Designing a minibinder against a tail fiber assembly protein

The target is a tail fiber assembly protein from Enterobacteriaceae, possibly a single domain of it.

Target sequence: MSEIYFYSFESKAFYAGSMREVYKSAGSWPKDAIEINETLYQNLLKGQEEGRVITPDASGQPQLSEPPKPSPEELMAQTERIRAELLKEANARITPLQDADELGIAYTDEKEMLTCWKRYRVMLNRLDLSKAPDIEWPEKPQ

Starting design, a helical minibinder of 88 residues: MEEYKKEFRELLSEAEEYFREALKKGYPLREVLEALDDFKRRFRRIYREAKRKADIEESRRIFDKQYNQFLILYKALEKVEKKEEEKQ

Backbone model:
Amino acid sequence: MSEIYFYSFESKAFYAGSMREVYKSAGSWPKDAIEINETLYQNLLKGQEEGRVITPDASGQPQLSEPPKPSPEELMAQTERIRAELLKEANARITPLQDADELGIAYTDEKEMLTCWKRYRVMLNRLDLSKAPDIEWPEKPQ
Amino acid sequence: MEEYKKEFRELLSEAEEYFREALKKGYPLREVLEALDDFKRRFRRIYREAKRKADIEESRRIFDKQYNQFLILYKALEKVEKKEEEKQ
């Protein structure tokens, strides 16, 4: 027996019909719930996993569409966020190694790793982000 | 890169099968919430691994949609459990 599903464009989420009373008790059942059968549910889910988006068709039913292409500004912003995350990680790795080195108690492998992480951080800061999305990311130290 | 997408798909399928079975057989609410917590941790682990490979934006986009799906269900179940505890 097939499960009945619902989709809400407002929340951008699927709802299993068998969970309807749970959602209603919690006050989170969507007002714009659109009934879909299990086959459509599975197709929409798979398409989202592949990066496609769900948009209404002419009758208001959910369908898969290709996402809009990001603008050059959006691509650069995405690339800046990636660099920021990598820099945050590098700083977190460097701090304890640098403390040990400054105290004169760093082991040889810690000094080597500190140098590798500092080099990586320098390379990240020197990236030309205007070439996004074609960025040659430096390899993380091991 | 495709490895983390496969892992997300398989984990989502596993979670959906679990919740379908749990509702059909009437699993205890506490057990269902523990399973949700486990699935949430496993999704976050896959996301961290994808992030380390510098393909963060694509994986973040996919993860956010799947995570939103589980968050909505998780919050609903959490509210129902809290209401049941208040009746005691």
């Amino acid at each position: 027996m097939s499960e009945i599903y619902f989709y809400s464009f407002e929340s951008k989420a699927f709802y299993a019909g068998s969970m309807r009373e749970v959602y209603k008790s919690a006050g989170s059942w969507p007002k714009d719930a659109i009934e879909i059968n299990e086959t459509l549910y599975q197709n929409l889910l798979k398409g989202q996993e592949e990066g496609r988006v769900i948009t209404p068709d002419a009758s208001g039913q959910p369908q898969l569409s290709e996402p809009p292409k990001p603008s050059p500004e959006e691509l650069m912003a995405q690339t800046e966020r990636i660099r920021a995350e990598l820099l945050k990680e590098a700083n977190a790795r460097i701090t304890p190694l640098q403390d040990a080195d400054e105290l004169g108690i760093a082991y040889t492998d810690e000094k080597e790793m500190l140098t590798c992480w500092k080099r990586y951080r320098v390379m990240l800061n020197r990236l030309d982000l205007s070439k996004a999305p074609d960025i040659e990311w430096p390899e993380k130290p091991q | 890169m495709e490895e983390y997408k496969k892992e997300f798909r398989e984990l989502l399928s596993e979670a959906e099968e679990y919740f379908r079975e749990a509702l059909k057989k009437g699993y205890p609410l506490r057990e269902v919430l523990e399973a949700l917590d486990d699935f949430k941790r496993r999704f976050r682990r896959i996301y961290r691994e994808a992030k380390r490979k510098a393909d963060i934006e694509e994986s973040r986009r996919i993860f956010d949609k799947q995570y939103n799906q589980f968050l909505i269900l998780y919050k609903a179940l959490e509210k129902v459990e809290k209401k049941e505890e208040e009746k005691q």

All structures and changes in binding described here come from computer prediction, not from laboratory measurement.

The starting design rests mainly on its third helix. Binder Gln69 hydrogen-bonds to the backbone of target Phe14, in a strand, while binder Ile72, Leu73 and Ala76 gather around target Tyr23, in a neighbouring helix. Binder Leu77, Lys79 and Lys83 follow that helix past target Val22, Ser25 and Ala26. Nearer the start of the third helix, binder Ile62 lies against target Glu49, and binder Glu57 forms a salt bridge with target Arg81. From the binder's first helix, Glu16 hydrogen-bonds to target Tyr41 and Leu23 touches target Met19.

Each variant carries edits to the binder and is compared with the baseline, the best design up to that point.

1. Our model suggests that Ser13→Gln enhances recognition of the target. Neither side chain keeps a steady contact from this position in the first helix, so direct contacts do not explain the gain. The binder shifts and its Lys65 comes to rest on target Gln48, which suggests an indirect effect. The variant becomes the baseline.

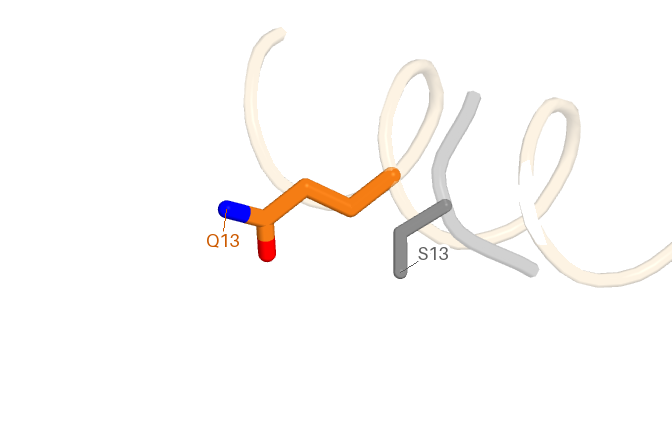
Ser13→Gln, with the old binder laid onto the new pose, the old side chain gray and the new one orange; target residues, blue in these close-ups, are too distant to appear here. The close-ups each come from a single predicted structure, whose polar contacts are dashed; the text follows the consensus of the predictions, so the two can differ.

2. The Ile62→Tyr + Ala76→Tyr variant is expected to bind far less tightly than the baseline. Before the edits, both in the third helix, Ile62 touches target Glu49 and Gly51, and Ala76 sits against target Tyr23. Afterwards the binder cannot be placed with confidence. A large ring may not fit at one or both sites, but the effects cannot be separated. Both edits are dropped.

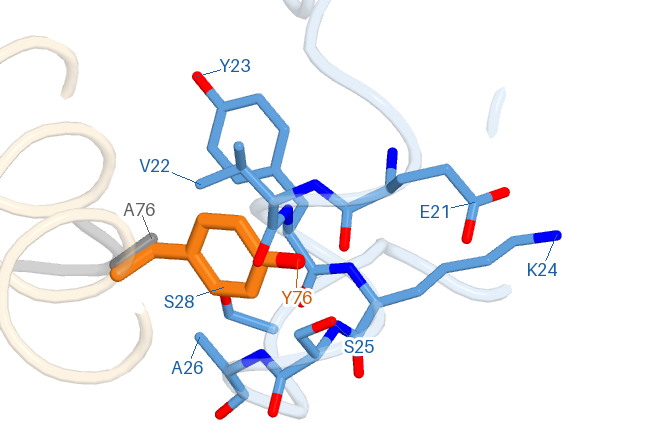
Ala76→Tyr, laid onto the earlier design's pose, near target Val22, Tyr23 and Ala26.

3. With Lys51→Arg, the predicted interaction with the target benefits. The lysine, in the second helix, only grazes target Ile82, whereas arginine lies against target Glu85 and forms a salt bridge, for which its broad guanidinium group is well suited. The pose also shifts: binder Arg9 pairs with target Glu49, while binder Asn68 loses its bond to the backbone of target Ser11. The gain may therefore be spread across the interface. Arg51 is carried forward.

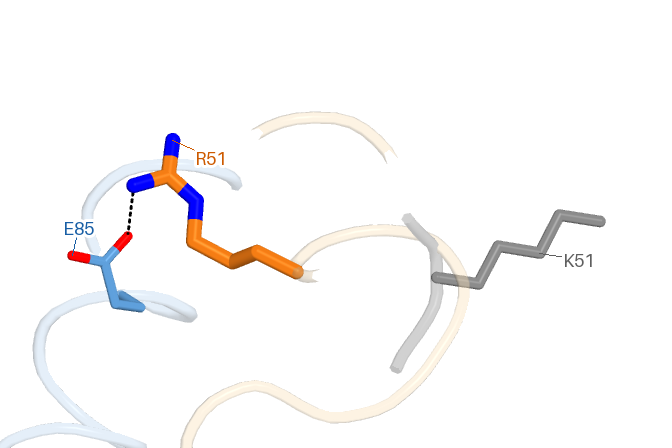
Lys51→Arg beside target Glu85, with the old binder laid onto the new pose.

4. Introducing Arg44→Tyr + Ile72→Ala sharply lowers the predicted affinity. Arg44, in the second helix, has no lasting target contact, but Ile72 packs against target Tyr15. The variant yields no reliable pose. Alanine may leave a gap beside that aromatic ring, although the new tyrosine could also disturb the binder itself. The baseline stays.

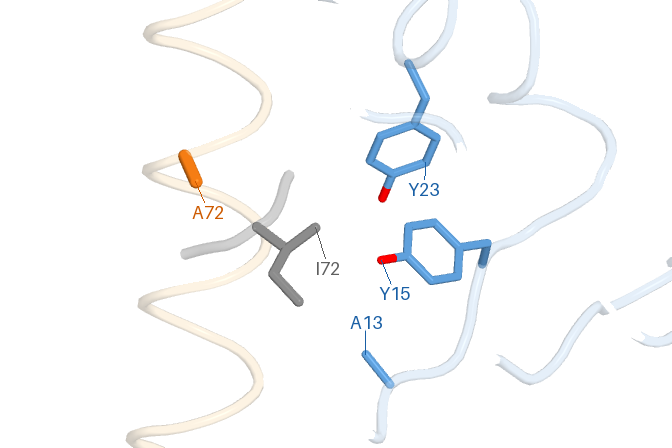
Ile72→Ala, laid onto the earlier design's pose, with target Ala13, Tyr15 and Tyr23.

5. The model indicates that Gln66→Tyr + Leu73→Ala improves recognition. In the third helix, Gln66 has no stable partner, whereas tyrosine both packs against target Glu49 and hydrogen-bonds to it. Position 73 trades leucine's contact with target Tyr23 for alanine's with target Met19, which binder Leu77 now also reaches. The longer reach at 66 and the smaller bulk at 73 may each help the helix settle, but neither is tested alone. Both enter the baseline.

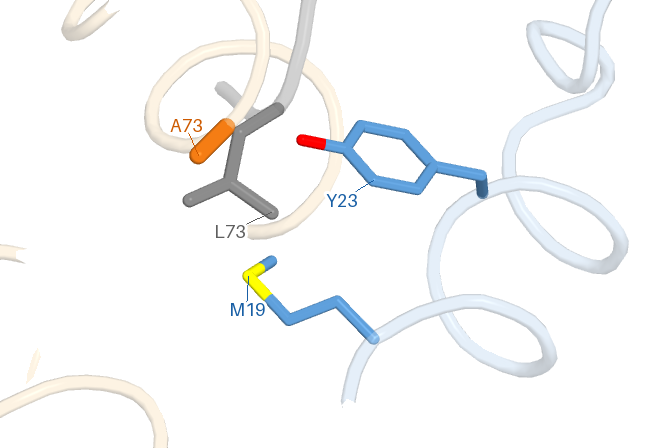
Leu73→Ala with target Met19 and Tyr23.

6. The Leu12→Lys variant should, by prediction, bind much less tightly than the baseline. Leucine, in the first helix, only brushes target Tyr41 and Leu45. Lysine gains a hydrogen bond to that tyrosine, but binder Glu16 stops packing against it and binder Arg20 leaves target Ser18. One reading is that a charge in these rather nonpolar surroundings costs more than the new bond returns. Leu12 is retained.

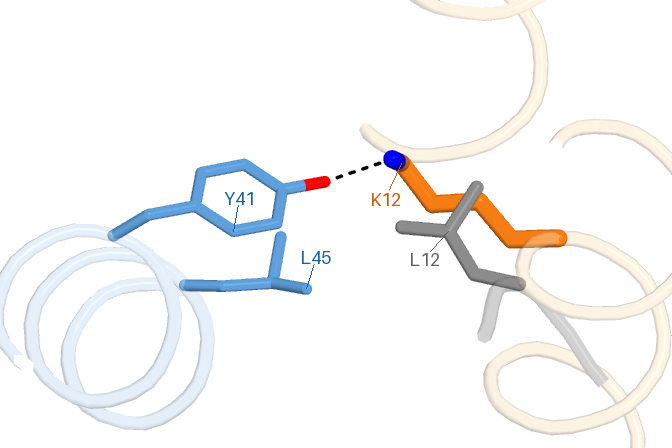
Leu12→Lys with target Tyr41 and Leu45.

7. Under Lys65→Val, the modelled interaction is essentially unaffected. Both side chains lie against target Gln48 from the third helix, so this contact seems to need hydrocarbon surface more than a positive charge. Elsewhere, binder Glu16 gains a hydrogen bond to target Tyr5 and binder Glu57 loses its salt bridge with target Arg81. The edit is not kept.

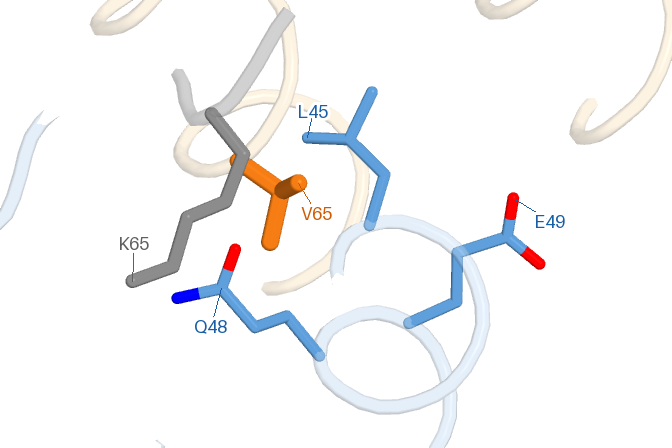
Lys65→Val with target Leu45, Gln48 and Glu49.

8. Introducing Val80→Leu + Lys83→Arg leaves the computed affinity about the same. Near the end of the third helix, leucine covers target Val22, Ser25 and Ala26 just as valine does. Arginine, another long hydrogen-bond donor, takes over lysine's bond to the backbone of target Ser25. These conservative edits appear to reproduce what is already there, and the baseline stands.

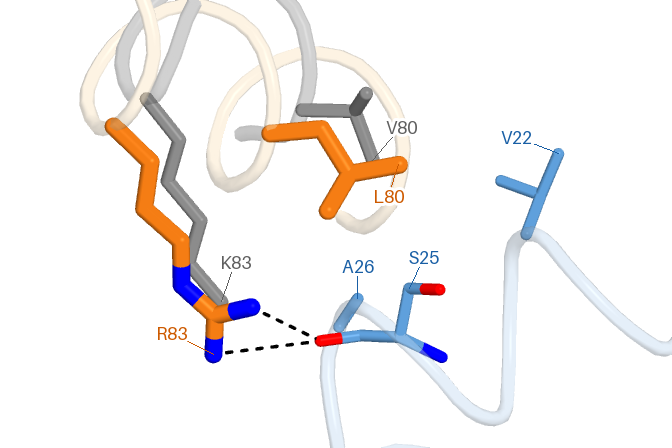
Val80→Leu + Lys83→Arg with target Val22, Ser25 and Ala26.

9. Our model suggests that Ile62→Tyr + Lys83→His severely hinders recognition. Ile62 rests on target Glu49 and Lys83 bonds to the backbone of target Ser25, but neither replacement holds a steady contact. The binder shifts, breaking the salt bridge from its Arg51 to target Glu85. Histidine may be too short to do the work of lysine or arginine. Tyr62 also appears in variant 2, which makes it a suspect, though it is never isolated. Neither edit is kept.

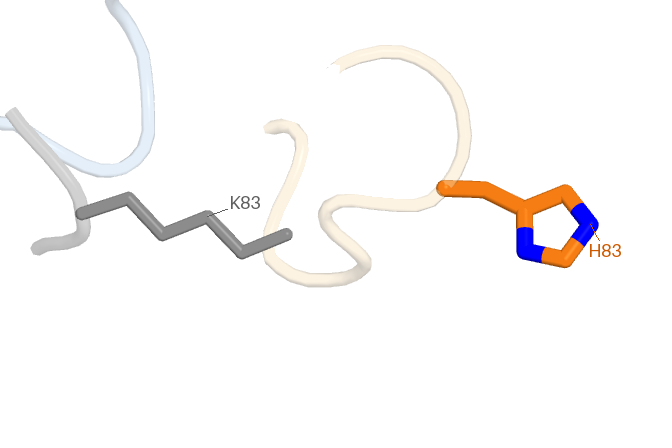
Lys83→His, with the old binder laid onto the new pose and no target residue near enough to be drawn.

10. The Arg51→Met + Gln69→Trp variant is predicted to bind far more weakly than the baseline. Arg51 pairs with target Glu85, while Gln69 touches target Phe14 and hydrogen-bonds to its backbone. No trustworthy pose emerges after the edits. Methionine cannot form a salt bridge, and bulky tryptophan is a poor substitute for an amide at a strand backbone, so either could be responsible. Both are discarded.

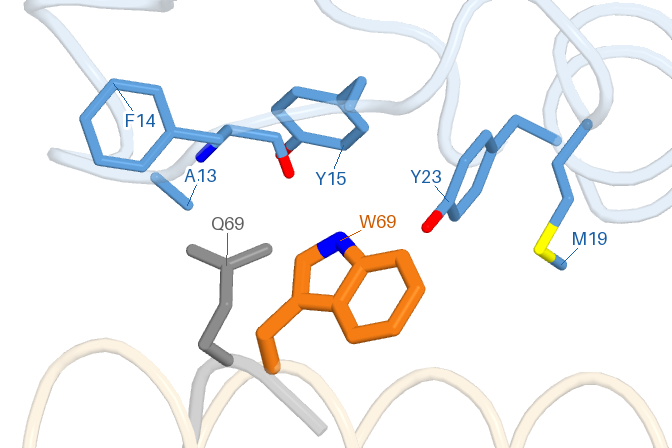
Gln69→Trp, laid onto the earlier design's pose, near target Phe14, Tyr15, Met19 and Tyr23.

11. With Val80→Leu alone, the computed interaction is again little affected. Leucine meets the same target residues as valine: Val22, Ser25 and Ala26. As in variant 8, this patch seems to accept the extra carbon without rewarding it. Valine stays.

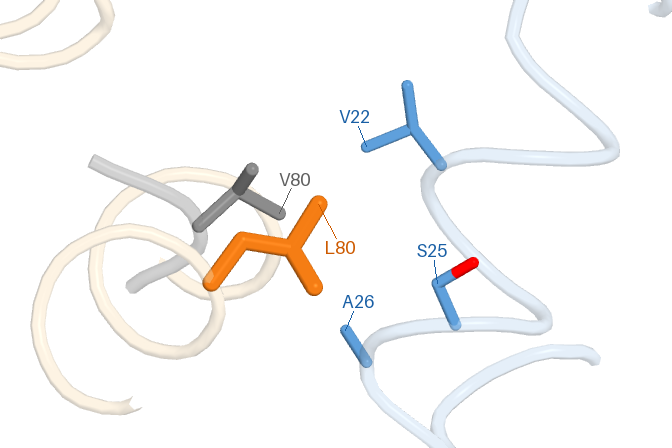
Val80→Leu with target Val22, Ser25 and Ala26.

12. Introducing Glu16→Gln + Glu57→Gly leaves the predicted affinity roughly unchanged. Glutamine keeps the hydrogen bond to target Tyr41, though not the packing, so that bond evidently needs no charge. Glycine gives up the salt bridge with target Arg81 and the contact with target Gln78, and only skims target Ile82. That bridge thus looks dispensable, as variant 7 also suggests. The baseline is unchanged.

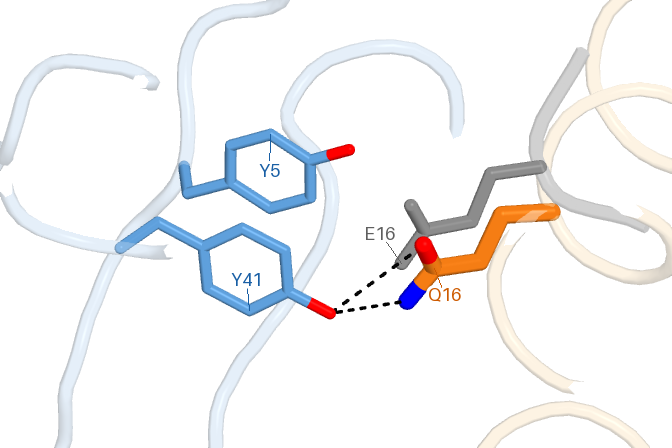
Glu16→Gln with target Tyr5 and Tyr41.

13. The model suggests that Phe19→Ile + Ile72→Leu enhances recognition. In the first helix, isoleucine touches target Met19 as phenylalanine does. Leucine at 72 stays against target Tyr15 and Tyr23 but no longer meets target Ala13. With no new partners, the contacts do not explain the gain. The reshaped hydrophobic side chains may simply fit better, and neither can take the credit alone. The variant becomes the baseline.

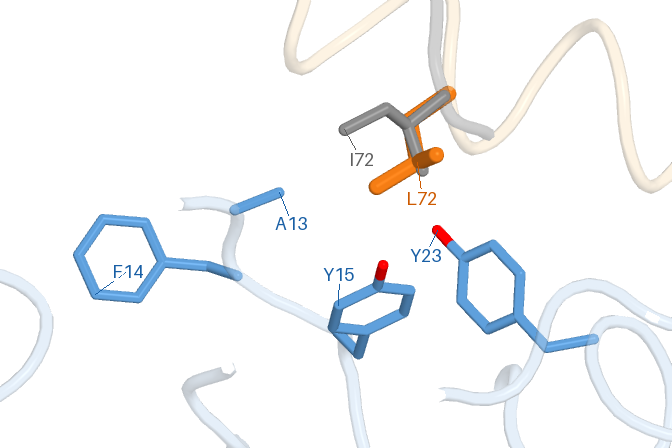
Ile72→Leu with target Ala13, Phe14, Tyr15 and Tyr23.

14. The Lys79→Tyr variant is expected to bind about as well as the baseline. Lysine, late in the third helix, packs against target Ala26 and hydrogen-bonds to its backbone. Tyrosine keeps only the packing, and binder Lys83 also loses its bond to target Ser25. These backbone bonds appear to add little, perhaps because water competes for them. Lys79 remains.

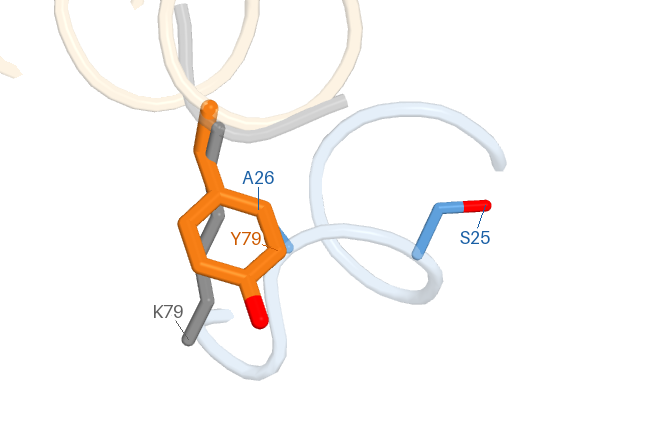
Lys79→Tyr with target Ser25 and Ala26.

15. For Glu16→Trp + Lys79→Glu, the predicted interaction is largely unaffected. Tryptophan still hydrogen-bonds to target Tyr41, and it packs against target Tyr5 where glutamate makes a hydrogen bond. Glutamate at 79 loses the backbone bond but stays against target Ala26, despite the reversed charge. Both positions seem tolerant, in keeping with variants 12 and 14. Neither edit is adopted.

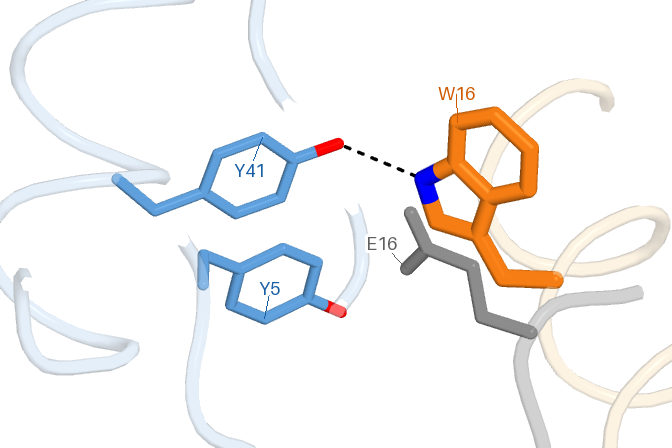
Glu16→Trp with target Tyr5 and Tyr41.

16. Introducing Arg9→His + Lys65→Phe makes little difference to the modelled affinity. Arg9, in the first helix, pairs with target Glu49 but also lies against the like charge of target Lys46. Histidine exchanges both for a hydrogen bond to target Gln42, so the loss and the relief may cancel. Phenylalanine at 65 touches target Leu45 and Gln48, as lysine does. The baseline holds.

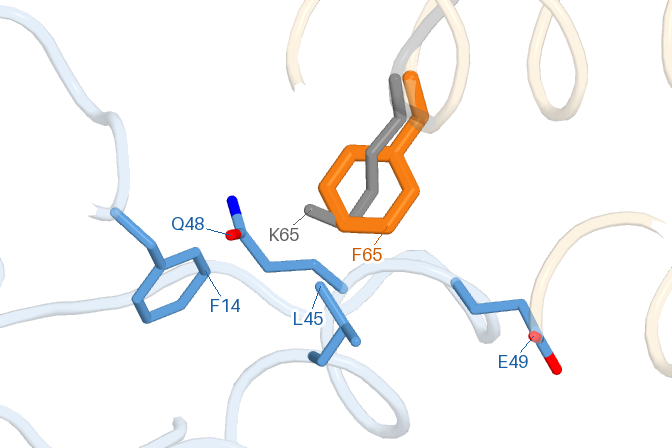
Lys65→Phe with target Phe14, Leu45, Gln48 and Glu49.

17. Our model suggests that Arg61→Gln has little effect on recognition. From the third helix, arginine hydrogen-bonds to the backbone of target Gln48 and Glu49, while the shorter glutamine finds no steady partner. Binder Lys5 now bonds to the backbone of target Glu49 and may compensate. The edit is left out.

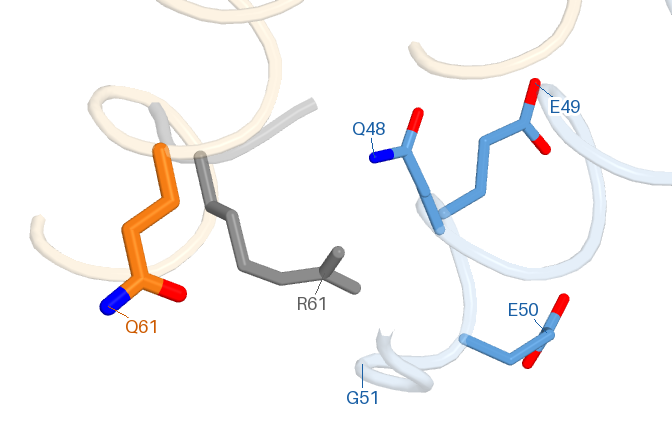
Arg61→Gln with target Gln48, Glu49, Glu50 and Gly51.

The best design overall is variant 13, which carries Ser13→Gln + Phe19→Ile + Lys51→Arg + Gln66→Tyr + Ile72→Leu + Leu73→Ala. It has a confidently modelled interface and is predicted to bind far better than the starting design.

Final design: MEEYKKEFRELLQEAEEYIREALKKGYPLREVLEALDDFKRRFRRIYREARRKADIEESRRIFDKYYNQFLLAYKALEKVEKKEEEKQ

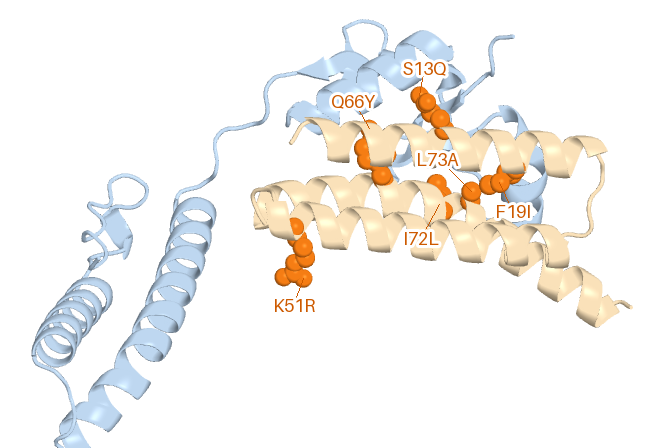
The whole final complex, with the target pale blue, the binder pale orange and the side chains that differ from the start as orange spheres.

The predictions favor a binder that lays a helix across the target's hydrophobic patch of Tyr15, Met19, Val22 and Tyr23. The best design covers it with aliphatic side chains at binder positions 19, 23, 72, 77 and 80, and keeps small alanines at 73 and 76. Beside these, binder Gln69 supplies an amide for the backbone of target Phe14, and binder Tyr66 offers a ring for target Leu45 and a hydrogen bond for target Glu49. Most of these preferences rest on paired edits or on contacts alone. Gln13 and Arg51 in the binder each help as single edits, although neither holds a steady contact in the final model.

Other binder positions appear more forgiving. Position 16 accepts glutamate, glutamine or tryptophan, all able to hydrogen-bond to target Tyr41. Positions 65 and 79 take varied side chains that keep their packing, 83 takes lysine or arginine, and the charges at 9, 57 and 61 seem optional.

The predictions argue most directly against lysine at binder position 12. They also caution against tyrosine at 62 and, on the evidence of one paired variant each, against bulky rings at 44, 69 or 76, methionine at 51, alanine at 72 and histidine at 83. Overall, they favor close-fitting nonpolar side chains at the center of the interface, with more freedom in the polar ones around it.